Side-chain changes in a minibinder against a mannose transporter subunit

Target, PTS mannose transporter subunit IIA from Sneathia: MDKQFIVITHGKFAEGIKNSLEMLIGKQENLIAVSCYVDEKFNLEKTVKNIIEEYKDKKIVFCTDIFGGSVNNYLSSLVNDVDKFLVTGINLSLLIELVSDQENDNCNELLELSVIEARNQLKQCKKILLEESEEDF

Starting design, a 92-residue minibinder: SLYQFIANHGLTPNEQMAALYKIKDREMRRAGVRFAVAYNSALHEKIAKEAQKDPSAEAVFERKARQAEKRLLRHGREVVELFREGLEEILS

Predicted structure:
Amino acid sequence: MDKQFIVITHGKFAEGIKNSLEMLIGKQENLIAVSCYVDEKFNLEKTVKNIIEEYKDKKIVFCTDIFGGSVNNYLSSLVNDVDKFLVTGINLSLLIELVSDQENDNCNELLELSVIEARNQLKQCKKILLEESEEDF
Amino acid sequence: SLYQFIANHGLTPNEQMAALYKIKDREMRRAGVRFAVAYNSALHEKIAKEAQKDPSAEAVFERKARQAEKRLLRHGREVVELFREGLEEILS
């Protein structure tokens, strides 16, 4: 696989979402979780620099928690159309879309289409009609 | 049925995804992945119910897995056939 996914978030959200994804679609060797600011020694720039060097032969897809946060703001300065891509507002549906469609060689298209589908899955759940529930029985 | 085939052969989430990666049509592949997510979610529920000695474990799993397969079939029979073929290739 030619892509490396980096879920990088304030705190342990990255670890949790990686765990949840792997329960549903299996272990992903090209997916790592980075928990930012979990201790006093955490250095964002050093951490990201090491990631970029380790995966320099891959297309890196950074997935951050919140738009406007310090993690996403820093990474926004590093994106390009070649080998460093960024999506924010990560949730489980979006991460599943990204991983399951990763064979798309056009990373910008991958991110765009995955965001559209993840937004479609973000719903207020209203009361289910009884006839739909009865189909389940 | 597809869900019974997966269960009877113990096909793992990774093996399911390996088969789904062979489907080139994005919309079909997405539908298959959503089936796999629903199937594996139901399987985790079954495992939890078995640990609690809940006698409904198998029946609940069967119902949810069948429902997931029905949703996949609404997308089209071809995606079910391609997914099944990919799984058979992995087993061979």
């Amino acid at each position: 696989m030619d892509k490396q996914f980096i879920v990088i978030t304030h705190g342990k959200f990255a670890e949790g979402i990686k765990n949840s994804l792997e329960m549903l679609i299996g272990k992903q060797e090209n997916l790592i979780a980075v928990s930012c600011y979990v201790d006093e020694k955490f250095n964002l720039e050093k951490t990201v620099k090491n990631i970029i060097e380790e995966y320099k032969d891959k297309k890196i897809v950074f997935c951050t928690d919140i738009f406007g946060g310090s993690v996403n703001n820093y990474l926004s300065s590093l994106v390009n159309d070649v080998d460093k891509f960024l999506v924010t507002g990560i949730n489980l549906s979006l991460l599943i879309e990204l991983v399951s469609d990763q064979e798309n060689d056009n990373c910008n298209e991958l991110l765009e289409l995955s965001v559209i589908e993840a937004r479609n899955q973000l719903k207020q759940c209203k009361k289910i009609l009884l006839e739909e529930s009865e189909e389940d029985f | 049925s597809l869900y019974q085939f997966i269960a009877n052969h113990g096909l793992t989430p990774n093996e399911q995804m390996a088969a789904l990666y062979k489907i080139k049509d994005r919309e079909m592949r997405r539908a298959g992945v959503r089936f796999a997510v629903a199937y594996n979610s139901a399987l985790h529920e079954k495992i939890a119910k078995e640990a609690q000695k809940d006698p409904s474990a198998e029946a609940v799993f069967e119902r949810k897995a069948r429902q997931a397969e029905k949703r996949l079939l609404r997308h089209g029979r071809e995606v079910v056939e391609l997914f099944r073929e990919g799984l058979e290739e992995i087993l061979s």

The site included a largely hydrophobic target patch at Met23, Leu24 and Ile25, an adjoining loop, and an acidic helical surface bearing Glu97, Asp101 and Glu117. Binder helices 2 and 3 covered these regions, while helix 4 reached acidic residues near the target's C-terminus. All structures and effects reported here were computed rather than measured. Every change was made in the binder and compared with the parent sequence, the best design up to that point.

According to the model, Arg26Ser likely had no effect on binding. In helix 3, the arginine had packed against target Asp101 and Leu113 and formed a salt bridge with Asp101. Serine hydrogen-bonded to that aspartate, and binder Arg30 gained a salt bridge to it, which may have compensated. The change was not kept.

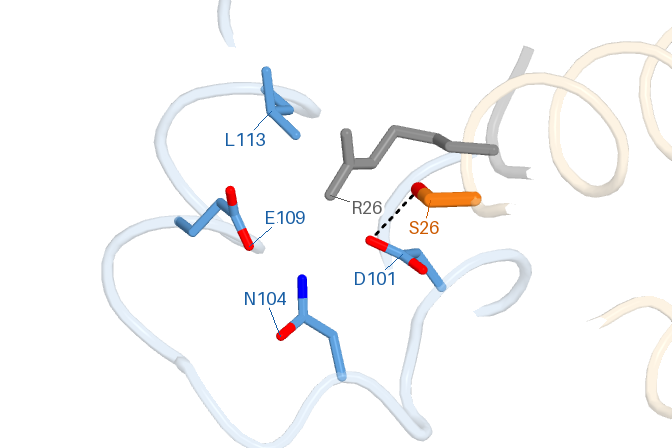
Arg26Ser near target Asp101 and Leu113, with the old side chain in gray, the new one in orange and target residues in blue. Dashes in these pictures mark polar contacts in a single prediction; a bond that most other predictions lack is treated as absent in the text.

With His44Tyr + Arg63Trp + Gln67Leu, predicted binding deteriorated. Tyr44, in helix 3, preserved the histidine's packing and backbone hydrogen bond with target Met23. In helix 4, position 63 still had no steady contact, and Leu67 only grazed target Glu134. The contacts did not explain the decline.

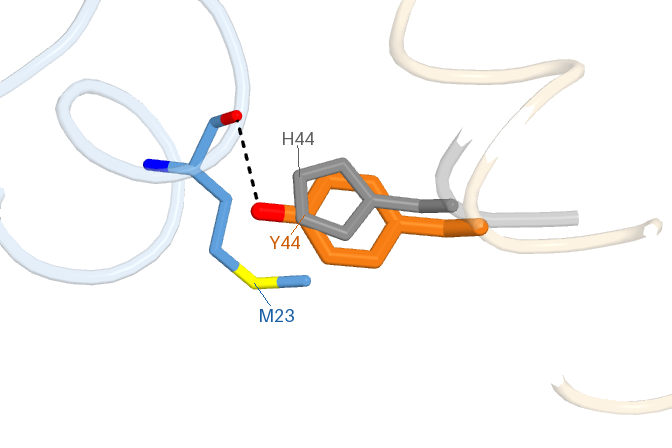
His44Tyr beside target Met23.

The model indicated impaired binding for Asn40Tyr. The helix 3 asparagine had rested against target Leu24 and hydrogen-bonded to its backbone, whereas tyrosine merely brushed Met23 and Leu24. The ring apparently could not replace a compact amide at this spot.

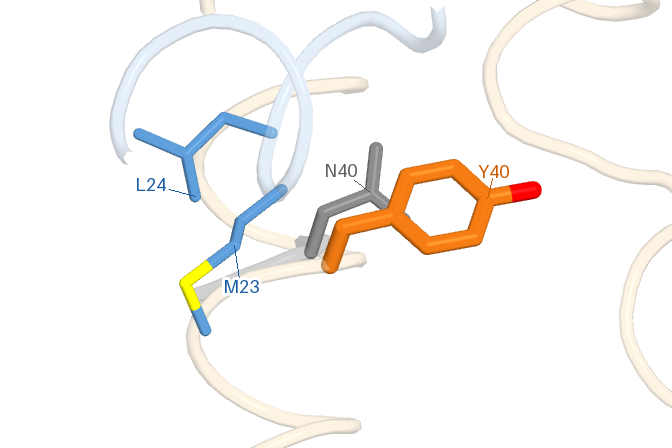
Asn40Tyr beside target Met23 and Leu24.

Variant Asn40Phe + Lys70Arg behaved as a compromised binder in the prediction. Like tyrosine, phenylalanine lost the hydrogen bond to target Leu24 and made only glancing contact. In helix 4, the salt bridge from position 70 moved from target Glu135 to Glu134. The lost hydrogen bond was the more plausible cause, although the changes were not separated.

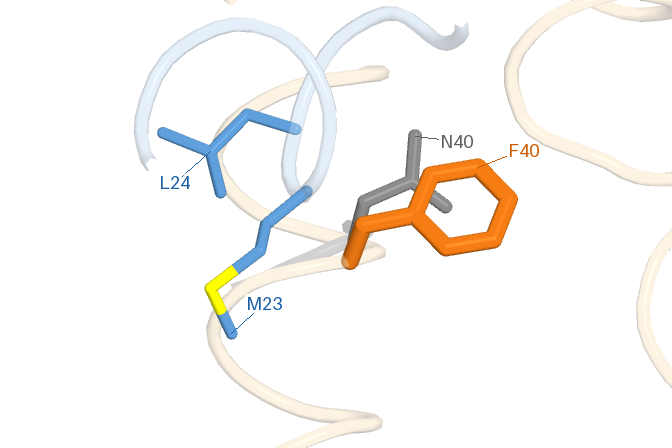
Asn40Phe beside target Met23 and Leu24.

Asn14Leu + Asn40Leu was predicted to bind far more loosely than the parent sequence. Asn14, in helix 2, had packed against target Gly26 and hydrogen-bonded to the Lys27 backbone. Leucine side chains can form neither that bond nor the one from Asn40. The model could not place this variant reliably, so its new contacts were unknown.

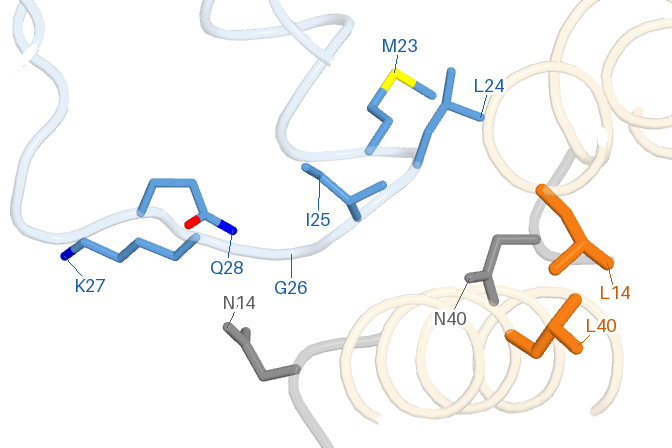
Asn14Leu + Asn40Leu laid onto the earlier design's pose, along target Met23 to Gln28.

By the model's account, Arg34Met likely left binding unchanged. The helix 3 arginine had formed a salt bridge with target Glu117, and methionine found no steady partner. That ion pair therefore seemed dispensable in this background. The parent sequence was retained.

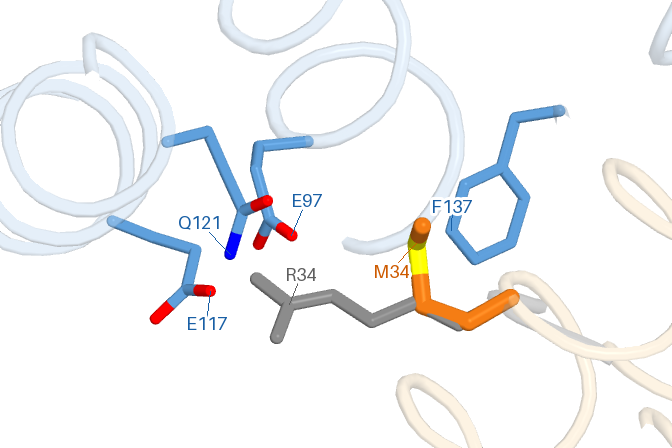
Arg34Met near target Glu97, Glu117 and Gln121.

For Tyr21Lys, predicted binding improved. The helix 2 tyrosine had packed against target Ser100 and hydrogen-bonded to Gln102 and the Val99 backbone. Lysine instead lay against Glu103 and formed a salt bridge with it, suggesting that a flexible cation suited this acidic edge. The variant became the parent sequence.

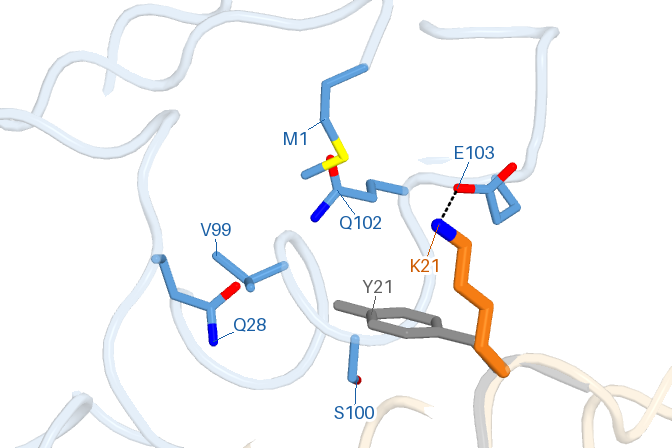
Tyr21Lys near target Val99, Ser100, Gln102 and Glu103.

Modelled binding was severely impaired by Arg29Met + Arg30Gln. These helix 3 arginines had formed salt bridges with target Asp101 and Glu117, respectively. Met29 packed against Ser100 and Asp101, while Gln30 hydrogen-bonded to Glu97. Removing two positive charges from such an acidic surface may have been costly, but neither change was tested alone.

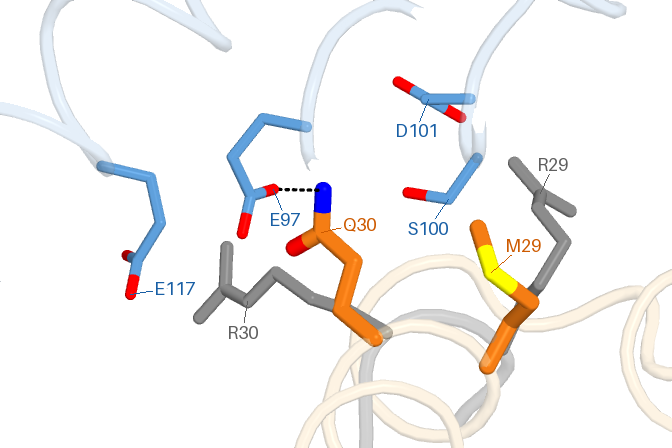
Arg29Met + Arg30Gln facing target Glu97, Ser100, Asp101 and Glu117.

Variant Pro13Leu + Arg34Phe + Ala36Tyr was modelled as a much poorer binder. Pro13, in helix 2, had packed against target Ile25, Arg34 had engaged Glu117 and Gln121, and Ala36, in helix 3, had grazed Leu24. The larger hydrophobic groups may have crowded the interface, but no reliable binding arrangement emerged to test that idea.

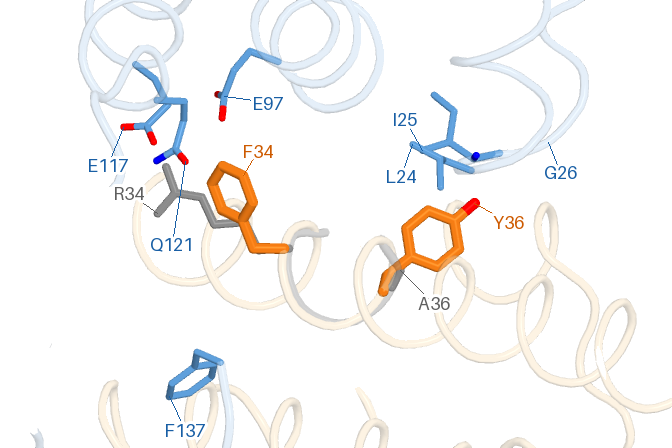
Arg34Phe + Ala36Tyr near target Leu24, Ile25, Glu117 and Gln121.

Ala36Val + Ser41Ala + Lys64Phe was predicted to bind more tightly than the parent sequence. Where alanine had only skimmed target Leu24, Val36 packed against Ile25. Position 41, in helix 3, stayed in marginal contact with Leu24, and position 64, in helix 4, had no steady contact before or after. A modest gain in hydrophobic packing was a plausible, though unisolated, explanation. All three changes were carried forward.

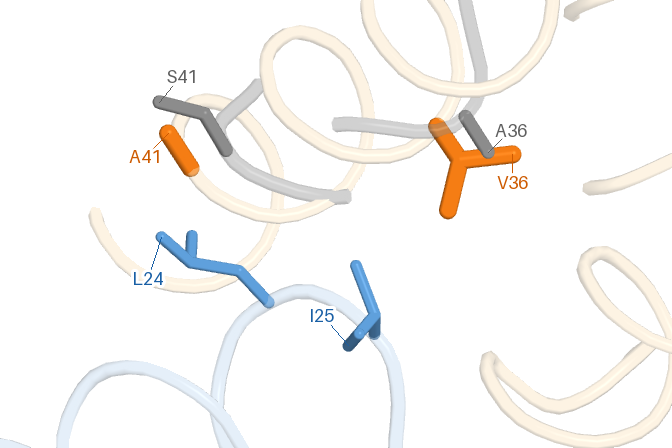
Ala36Val + Ser41Ala beside target Leu24 and Ile25.

The model suggested that Asn40Gly diminished binding. Glycine lost the hydrogen bond to the target Leu24 backbone and most of the packing, and it also tends to destabilize helices. Since both larger and smaller replacements had fared worse, the asparagine's specific fit appeared to matter.

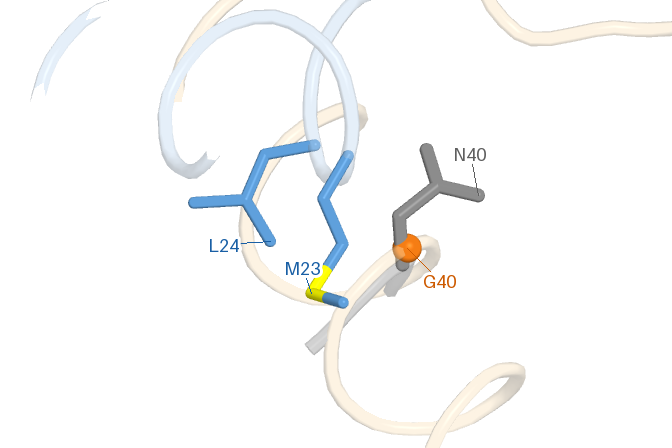
Asn40Gly beside target Met23 and Leu24.

With Arg30Phe + His44Asn + Arg63Lys, expected binding declined. Phe30 packed against target Glu97, losing the arginine's salt bridge there and its contact with Glu117. Asn44 kept the backbone hydrogen bond to target Met23 but not the packing, and position 63 remained without a steady partner. Binder Val36 also lost target Ile25. Together, these losses may have outweighed a new salt bridge from binder Arg26 to Glu97.

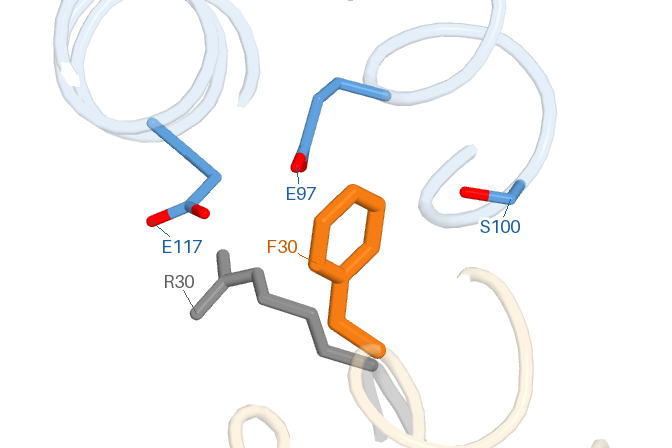
Arg30Phe facing target Glu97, Ser100 and Glu117.

The prediction for Asn14Tyr + Arg26Met + Val60Met was greatly impaired binding. Tyr14 lost the hydrogen bond to target Lys27 and scarcely reached Gly26. Met26 gave up the arginine's salt bridges to target Asp101 and Glu109 and its packing on Leu113. Position 60, in helix 4, made no steady contact either way, and binder Val36 again lost Ile25. Weakening both regions of the site probably accounted for the large drop.

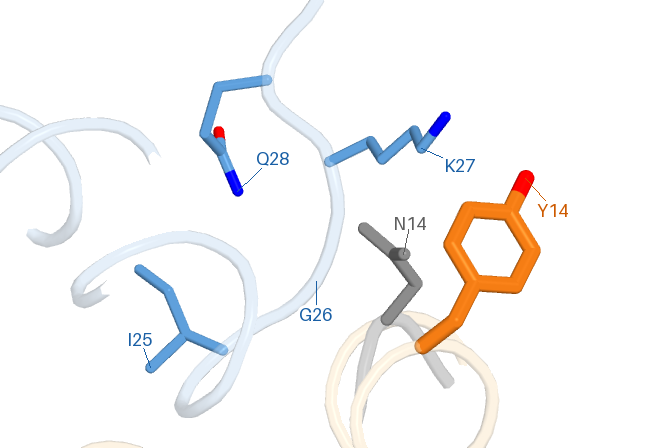
Asn14Tyr beside target Ile25, Gly26 and Lys27.

Variant Met17Thr + His44Val behaved as a severely compromised binder in the model. The helix 2 methionine had spanned target Ile25 and Ser100, whereas the shorter threonine reached only Ile25. Val44 packed against target Met23 without the backbone hydrogen bond. Both new residues are β-branched and less favorable in helices, which may have added to the loss.

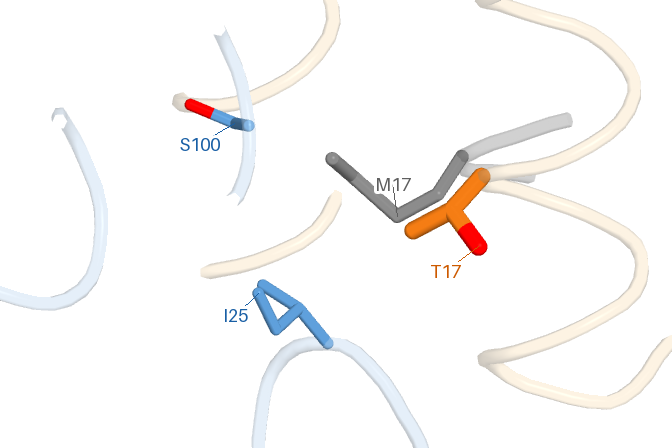
Met17Thr near target Ile25 and Ser100.

Ala41Gly + His44Glu was predicted to bind on par with the parent sequence and was not adopted. Position 41 still just touched target Leu24, and Glu44 packed against Met23 without the hydrogen bond. That bond thus appeared nonessential, although contacts also shifted elsewhere: helix 4 gained interactions with target Glu134 and Phe137, while binder Val37 lost target Ile96.

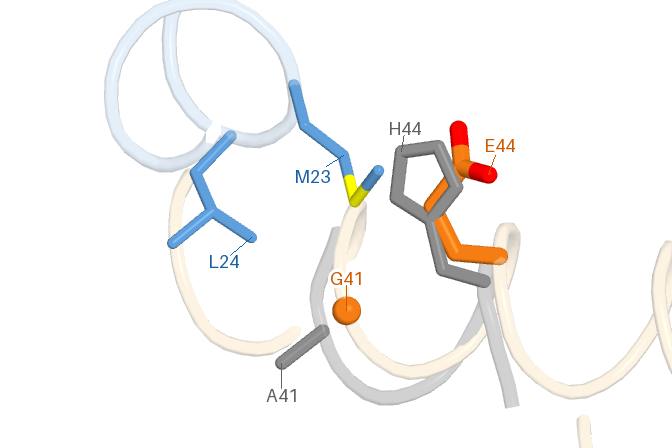
Ala41Gly + His44Glu beside target Met23 and Leu24.

According to the model, Arg26Glu likely weakened binding. It replaced salt bridges to target Asp101 and Glu109, and packing on Leu113, with a negative charge close to Asp101. Repulsion could explain why glutamate fared worse when neutral serine had earlier been tolerated.

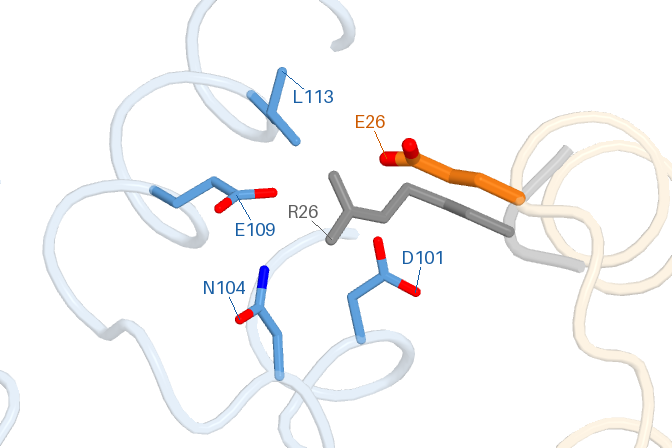
Arg26Glu near target Asp101, Glu109 and Leu113.

For Arg26Phe, predicted binding deteriorated. The ring packed against target Asp101 but could offer neither arginine's salt bridges nor serine's hydrogen bond, and binder Val36 lost target Ile25. Position 26 thus seemed to favor a hydrogen-bond donor facing the aspartate.

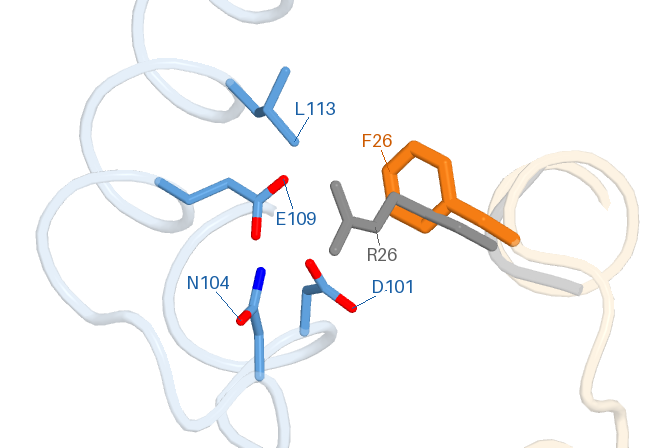
Arg26Phe near target Asp101, Glu109 and Leu113.

The model indicated improved binding for Ile6Val + Arg30Gln. Position 6, in helix 1, had no steady target contact before or after. Gln30 traded the arginine's salt bridge to target Glu97 and packing on Glu117 for hydrogen bonds to Glu97 and Ser100 and packing on Asp101. Binder Arg26 and Arg34 both gained salt bridges to Glu97. The contrast with Arg29Met + Arg30Gln suggested that glutamine worked when Arg29 remained, although the backgrounds differed and Val6 may have contributed. Both changes were kept.

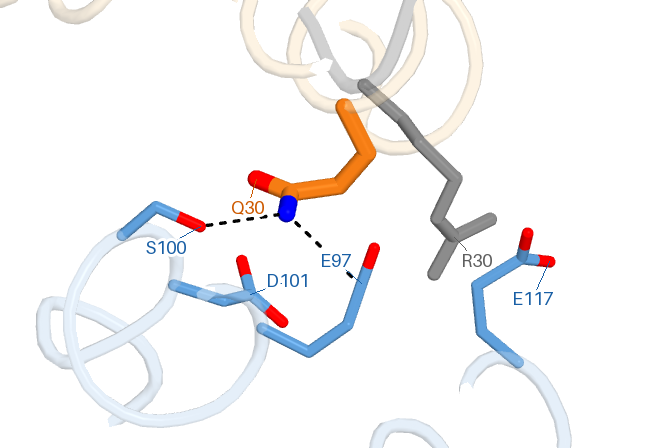
Arg30Gln facing target Glu97, Ser100, Asp101 and Glu117.

This variant was the best overall, with a confidently modelled interface and far better predicted binding than the starting design. It carried Ile6Val + Tyr21Lys + Arg30Gln + Ala36Val + Ser41Ala + Lys64Phe.

Final design: SLYQFVANHGLTPNEQMAALKKIKDREMRQAGVRFVVAYNAALHEKIAKEAQKDPSAEAVFERFARQAEKRLLRHGREVVELFREGLEEILS

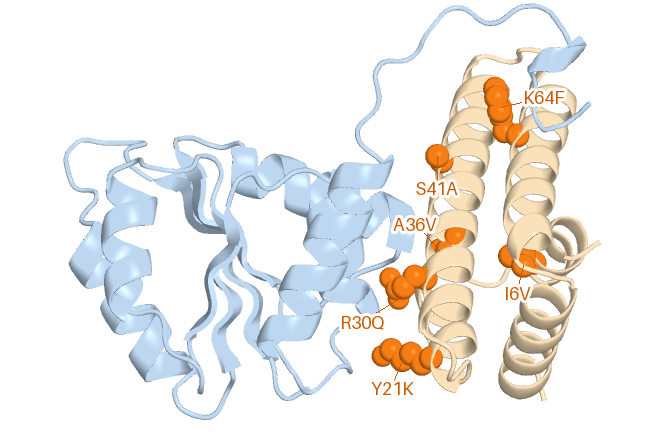
The whole final complex, with the target in pale blue, the binder in pale orange and side chains that differ from the start as orange spheres.

Overall, the predictions favored hydrophobic packing on target Ile25 and Ile96 from binder Pro13, Met17, Val36 and Val37, bordered by hydrogen bonds to the target backbone from Asn40 and Asn14. Asn40 had the firmest support, while His44 tolerated glutamate in one combination. Opposite target Glu97, Asp101 and Glu117, they favored binder arginines at 26, 29 and 34 around a hydrogen-bonding glutamine at 30, though Arg26 and Arg34 were each replaceable in the starting design. Lysine was preferred to tyrosine at 21, although its salt bridge was not evident in the final complex. The predictions argued against aromatic residues or glycine at 40, acidic or aromatic residues at 26, and combinations that stripped several polar contacts at once.